The target was a UBP-type zinc finger domain-containing protein from Actinomycetes.

Target sequence: MAAAVSPNGSAPRCDHLDGLSPVPPRSDGCHSCQELGAGWVALLVCESCGWVACSDDSPNQHAKAHYEETDHPIARALEQGTRPRWCYVHRRPV

Starting antibody Fv (heavy chain H:, light chain L:, each numbered sequentially; target residues carry no prefix): VH: QVQLVQSGAEVRKPGASVTVSCKTSGYTFTKDYIVWVRQAPGQGLEWMGVINPNRGNAYFAQKFKGRVTLTRDTSTSTVFMELSSLRSDDTAIYYCARIVEQHHGGISSGILDFWGQGTLVTVSS VL: DIVMTQSPLSLPVTPGEAASISCRSSQSLLYGDGINFLDWYLQKPGQSPQLLIYLVSNRFTGVPHRFSGSGSGTEFTLKISRVEAEDVGVYYCMQHATEMTFGQGTKVEIK

Modelled complex:
Amino acid sequence: MAAAVSPNGSAPRCDHLDGLSPVPPRSDGCHSCQELGAGWVALLVCESCGWVACSDDSPNQHAKAHYEETDHPIARALEQGTRPRWCYVHRRPV
Amino acid sequence: QVQLVQSGAEVRKPGASVTVSCKTSGYTFTKDYIVWVRQAPGQGLEWMGVINPNRGNAYFAQKFKGRVTLTRDTSTSTVFMELSSLRSDDTAIYYCARIVEQHHGGISSGILDFWGQGTLVTVSS
Amino acid sequence: DIVMTQSPLSLPVTPGEAASISCRSSQSLLYGDGINFLDWYLQKPGQSPQLLIYLVSNRFTGVPHRFSGSGSGTEFTLKISRVEAEDVGVYYCMQHATEMTFGQGTKVEIK
């Protein structure tokens, strides 16, 4: 009976958010980049396990690699709190 | 205040090994990665590898895999680089340097902000 | 590996005059919203390298304003507006988009 209200009013619901529990970030940098001496544009945090990795617009795209290795679908920006989140399955903000 | 102080010059014969130390001070040793870079006479700079002093794990340039070992001792805030199976073309000055994350406009980028004074390793028959 | 190519390799200058050093990368260093992973280091005679400029144009702490950097993509420039005697040494560009690589160096000396 109760209607759900989307934050943006029209985006389809992402069910990959269901069952997520808060997970703290496991680091304050991208360890995979640091092992290369490489930089990053931004950091994402895996909402399933807390793994921290460089964003998809970074040279090495380690967060995308983490999704490809683990199937963990949801990431958030480390520096901007929990919004917006990204779903790798739906390929959009959620 | 931040300092990286390296061990003194070394002379070795081909086939030997050498260990260079890099003692750090003025910051929390375990917070920042340490890289090793070398410079052969009359040549430029060449990255060799990097160690996470907190966990002790290391990553190496492909050229040096199998010959370089990086370790650390957290009680003395010191990292160690061992190069084995030395050849004459390993003659170089070896530097340690600290990587820190520099934040600028929402971006984080690792920079080499402090370097050791360098250690000359001479390999001659 | 990304190859970094500097020119000139040797740059004699008269004190007080400007100097310009070019750095070219074999691949674009441009990512995100205009971020290029290109830094400049100076190695003065008998010293270890020191950071001058990071991310193309940002002067590191204590670096004089006569040093400036510019460029994007595959071509970058370091300029010294008025060269002083303390500026002699070898200048290196370095990329850290991938595994770090350095240019071959530009030796700046007083003539």

Every structure and outcome here came from prediction, with nothing measured at the bench.

## Round 1

Predicted binding after H:Tyr33Asn was on par with that of the starting design, which remained the incumbent. This CDR-H1 tyrosine had hydrogen-bonded to His31 and lain against Gln34 and Glu35. Asparagine bonded to the Gln34 backbone instead, and new CDR-H3 contacts with Gly37, Trp40 and Val41 may have made up the difference.

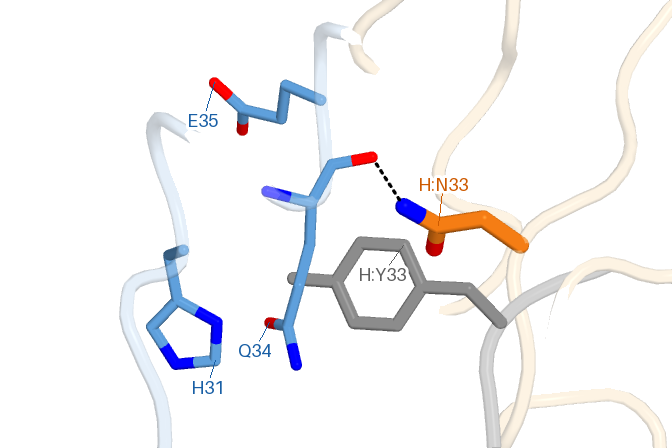
H:Tyr33Asn beside His31, Gln34 and Glu35, with the old side chain gray, the new one orange and target residues blue. Each close-up shows one of several predicted models, with close polar atoms joined by dashes; a bond that most other predictions lack is treated as absent in the text.

## Round 2

Once L:Tyr31Thr was introduced, the antibody became a far weaker binder in the model. The CDR-L1 ring had rested on Pro59, and with threonine no reliable complex emerged. Aromatic faces pair well with proline, and a short, branched side chain probably could not substitute.

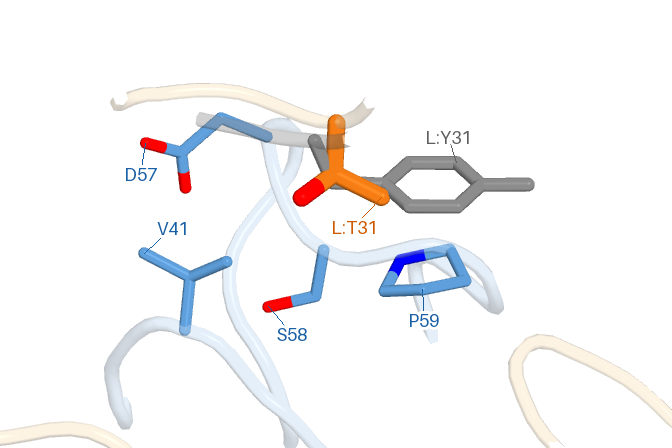
L:Tyr31Thr near Asp57, Ser58 and Pro59.

## Round 3

H:Tyr33Arg/L:Tyr31Gly yielded a much looser predicted binder. The rings facing His31 and Pro59 both went, and the binding mode became uncertain. Given round 2, losing L:Tyr31 might have sufficed, so the arginine could not be judged.

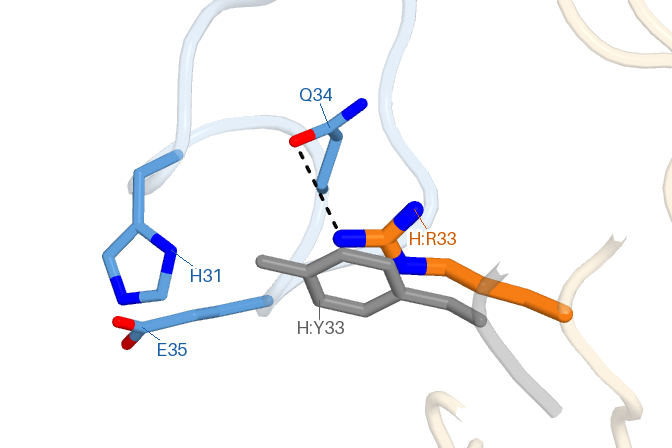
H:Tyr33Arg with His31, Gln34 and Glu35.

## Round 4

With L:Phe37Val in the sequence, computed affinity was far lower. This CDR-L1 phenylalanine had bridged Gly39, Trp40, Val41 and Pro59, and the variant could not be placed with confidence. Valine, though hydrophobic, presumably lacked the breadth to cover both target loops.

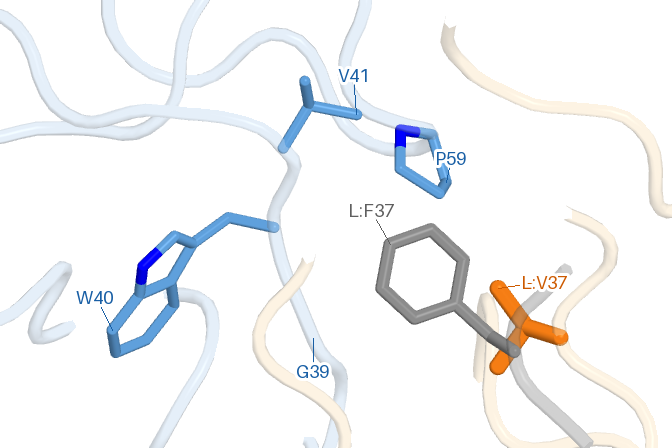
L:Phe37Val among Gly39, Trp40, Val41 and Pro59.

## Round 5

Adding H:Gly106Ile was expected to make binding little different, and the incumbent stayed. In CDR-H3, glycine had only grazed Glu79; isoleucine leaned against it, while H:Ile107 reached Val41. A greasy side chain probably earned little beside a carboxylate.

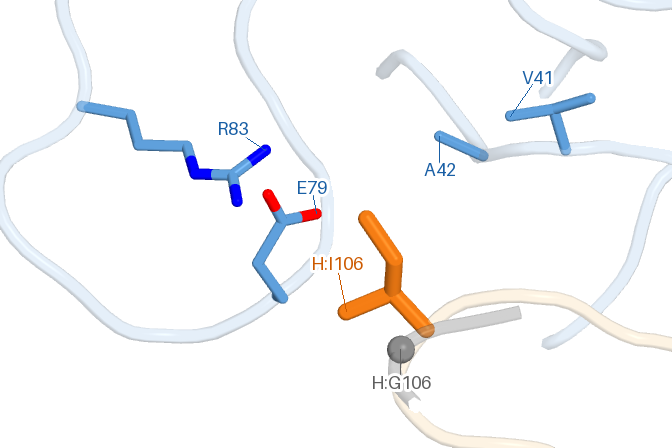
H:Gly106Ile near Val41, Glu79 and Arg83.

## Round 6

Modelled binding after H:Tyr33His was far worse than the incumbent's. No dependable structure remained to show what replaced the tyrosine's contacts with His31, Gln34 and Glu35. Since asparagine had been tolerated, lost size alone could not explain it; the imidazole may have matched neither residue's hydrogen-bonding geometry.

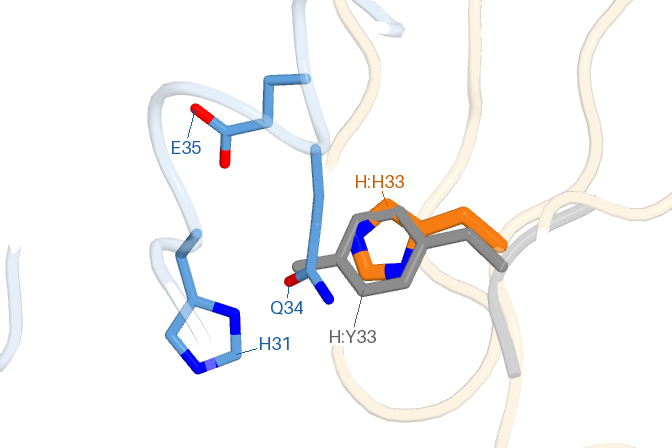
H:Tyr33His facing His31, Gln34 and Glu35.

## Round 7

With H:Tyr33Thr/L:Ala97Phe, the antibody was predicted to become a much weaker binder. In CDR-L3, the alanine had sat against Pro59, its backbone bonded to Asn60, and the double mutant had no trustworthy placement. Crowding there, loss of the tyrosine's bond to His31, or both could have been responsible.

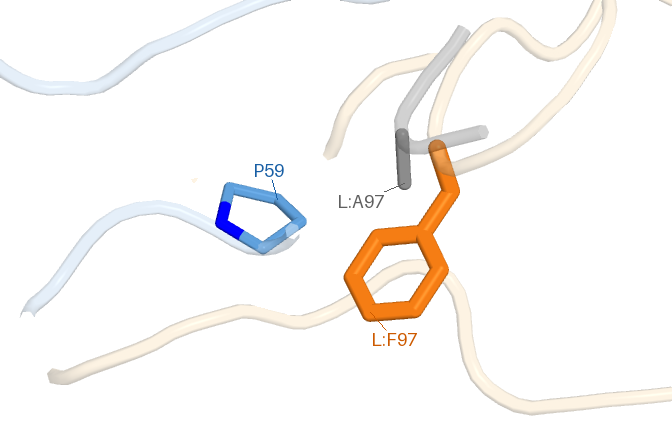
L:Ala97Phe next to Pro59.

## Round 8

H:Tyr59Asp gave a looser binder in the calculation. The CDR-H2 tyrosine had covered Glu35 and Leu36 on the target's helix, and the variant's position was left unresolved. Aspartate removed that cover and probably brought a negative charge too near Glu35.

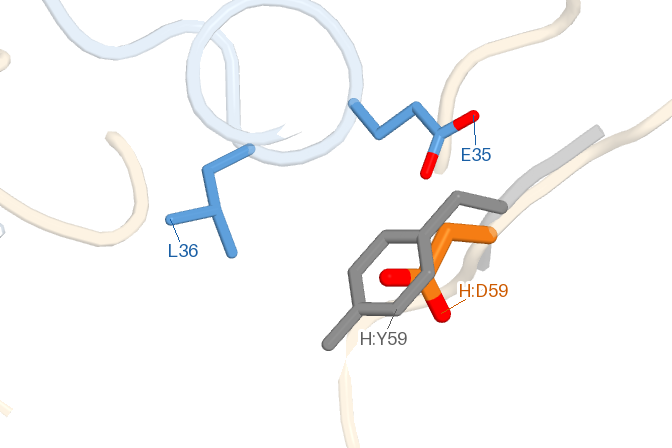
H:Tyr59Asp alongside Glu35 and Leu36.

## Round 9

Once H:Val50Ala was in place, predicted affinity was essentially unchanged, and valine was retained. This CDR-H2 residue had pressed against Glu35, whereas alanine just brushed Gln34 and Glu35. The contact seemed to contribute little.

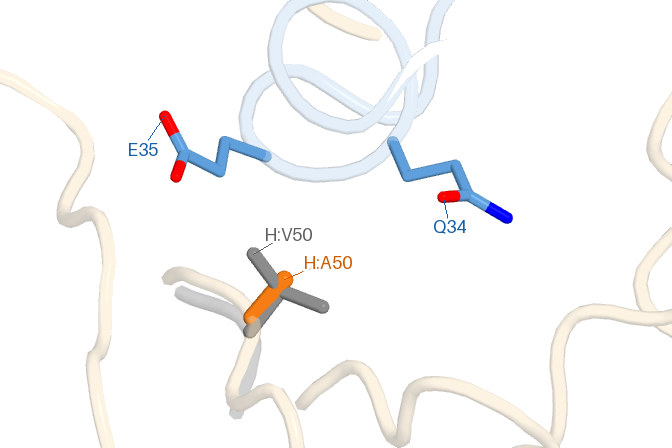
H:Val50Ala near Gln34 and Glu35.

## Round 10

Adding H:Glu101Asn was predicted to tighten binding, and the variant became the incumbent. The CDR-H3 glutamate had hydrogen-bonded to Gln34 and touched Trp40. Asparagine kept only the Trp40 contact, while L:Met100 gained a main-chain bond with Leu36. A neutral amide was plausibly cheaper to bury beside tryptophan than a carboxylate.

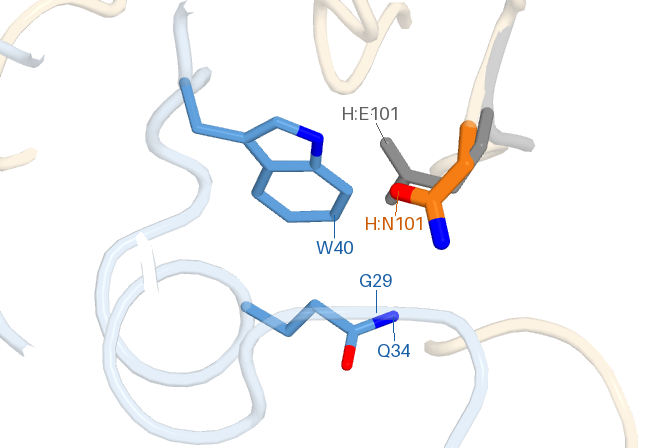
H:Glu101Asn with Gln34 and Trp40.

## Round 11

Computed binding after H:Gly110Met/L:Met100Gln was better than the incumbent's, and both were carried forward. Where the CDR-H3 glycine had scarcely reached Gly37, methionine spread over Gly37, Ala38 and Trp40. The CDR-L3 glutamine stayed against Gly37 and bonded to its backbone, replacing the main-chain link to Leu36.

Along the helix, H:Tyr33 lost its bond to His31, H:Val50 shifted to Leu36, and H:Asn57 replaced H:Tyr59 in bonding Glu35. Filling space and satisfying exposed backbone both suit a glycine-rich loop, but neither mutation was tested alone.

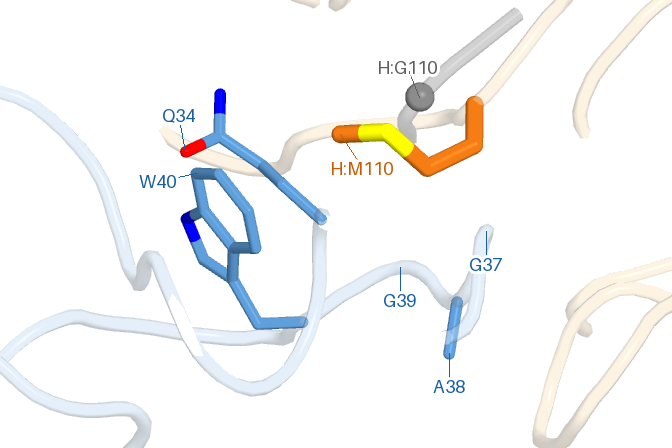
H:Gly110Met over Gly37, Ala38 and Trp40.

## Round 12

After L:Ala97Tyr, the modelled antibody became a far weaker binder. No convincing complex formed once a ring replaced the methyl beside Pro59. The site was probably too tight, and the bulk may also have disturbed the backbone bond to Asn60, a reading consistent with round 7.

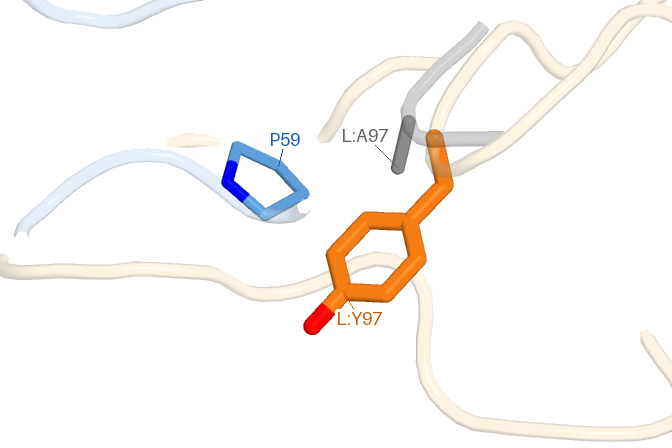
L:Ala97Tyr beside Pro59.

## Round 13

L:Gly32Gln produced a much looser predicted binder. Glutamine touched Val41 and Asp57, but the glycine's backbone-to-backbone hydrogen bond with Asp57 disappeared. That bond may have required a close approach or a CDR-L1 conformation that glycine adopts most easily.

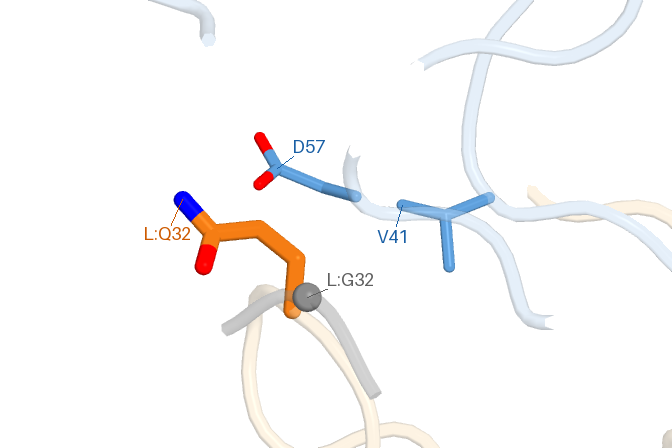
L:Gly32Gln near Val41 and Asp57.

## Round 14

With H:Tyr59Phe in the sequence, predicted affinity was higher, making this the incumbent. The ring's contact moved from Leu36 to Glu35. H:Tyr33 regained its bond to His31 and H:Val50 returned to Glu35, although H:Asn57 lost its bond there. The hydroxyl appeared dispensable, and removing it may have let the helix seat better.

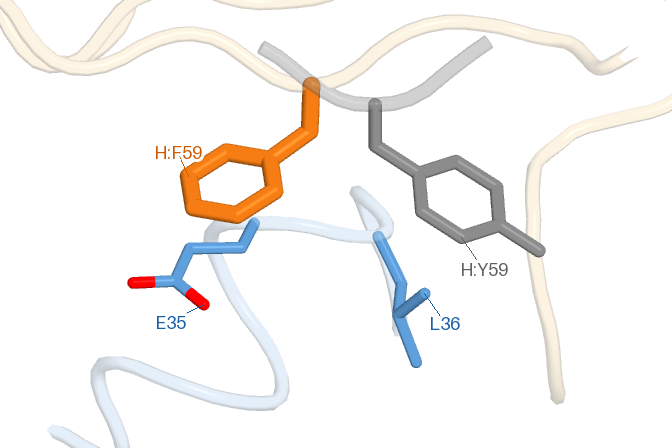
H:Tyr59Phe by Glu35 and Leu36.

## Round 15

Adding L:Ala97Gly/L:Glu99Asp was expected to weaken binding. Glycine kept the backbone bond to Asn60 but lost Pro59, and the shorter acid, also in CDR-L3, largely withdrew from Leu36. H:Met110 reached Gln34 and L:Asp33 reached Val41, but the latter also approached the like-charged Asp57. Lost packing and repulsion could both have mattered, and the mutations' shares were inseparable.

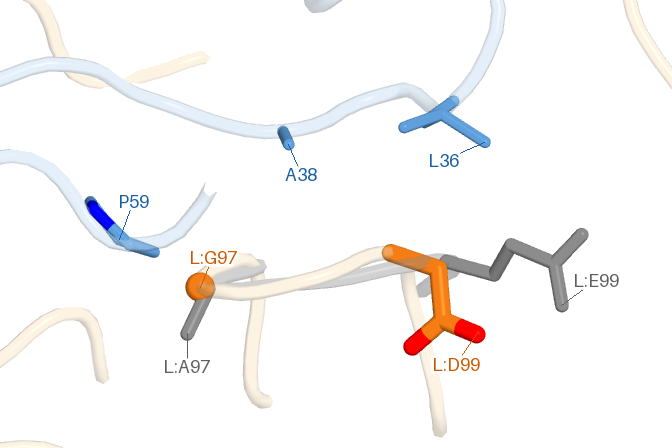
L:Ala97Gly/L:Glu99Asp with Leu36, Ala38 and Pro59.

## Round 16

Predicted binding after H:Phe59Val/L:Phe37Trp was worse than the incumbent's. Valine still met Glu35, and tryptophan kept Gly39, Trp40 and Pro59 but missed Val41. H:Asn57 bonded Glu35 again, while H:Ile99 left Gly37 and L:Tyr31 left Ser58. The larger ring may have displaced its neighbours, though the valine could equally have been the cause.

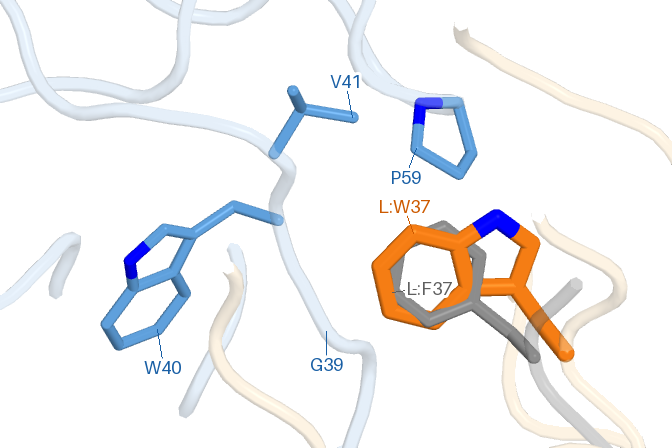
L:Phe37Trp among Gly39, Trp40, Val41 and Pro59.

## What the target asked of a binder

The best design carried H:Tyr59Phe/H:Glu101Asn/H:Gly110Met/L:Met100Gln. It was predicted to bind far better than the start, through a confidently modelled interface.

Final sequence: VH: QVQLVQSGAEVRKPGASVTVSCKTSGYTFTKDYIVWVRQAPGQGLEWMGVINPNRGNAFFAQKFKGRVTLTRDTSTSTVFMELSSLRSDDTAIYYCARIVNQHHGGISSMILDFWGQGTLVTVSS VL: DIVMTQSPLSLPVTPGEAASISCRSSQSLLYGDGINFLDWYLQKPGQSPQLLIYLVSNRFTGVPHRFSGSGSGTEFTLKISRVEAEDVGVYYCMQHATEQTFGQGTKVEIK

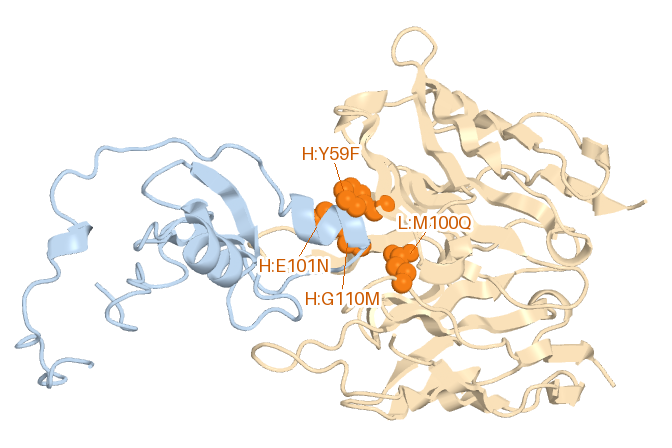
The whole final complex, with the target pale blue, the binder pale orange and side chains differing from the start as orange spheres.

Around Pro59, the predictions favored tyrosine at L:31, phenylalanine at L:37 and a small alanine at L:97. Glycine at L:32 preserved the main-chain bond to Asp57. Shrinking those rings or enlarging those small residues was costly.

Over the loop from Gly37 to Val41, they favored neutral asparagine at H:101 and, as a pair, methionine at H:110 with glutamine at L:100. Backbone bonds from L:His96 to Gly39 and H:Ser108 to Trp40 completed that surface.

On the helix, they favored phenylalanine at H:59 and accepted tyrosine or asparagine, but not histidine, at H:33. The substitutions tried at H:50 and H:106 mattered little. Acidic side chains were best avoided at H:59, facing Glu35, and at H:101, beside Trp40.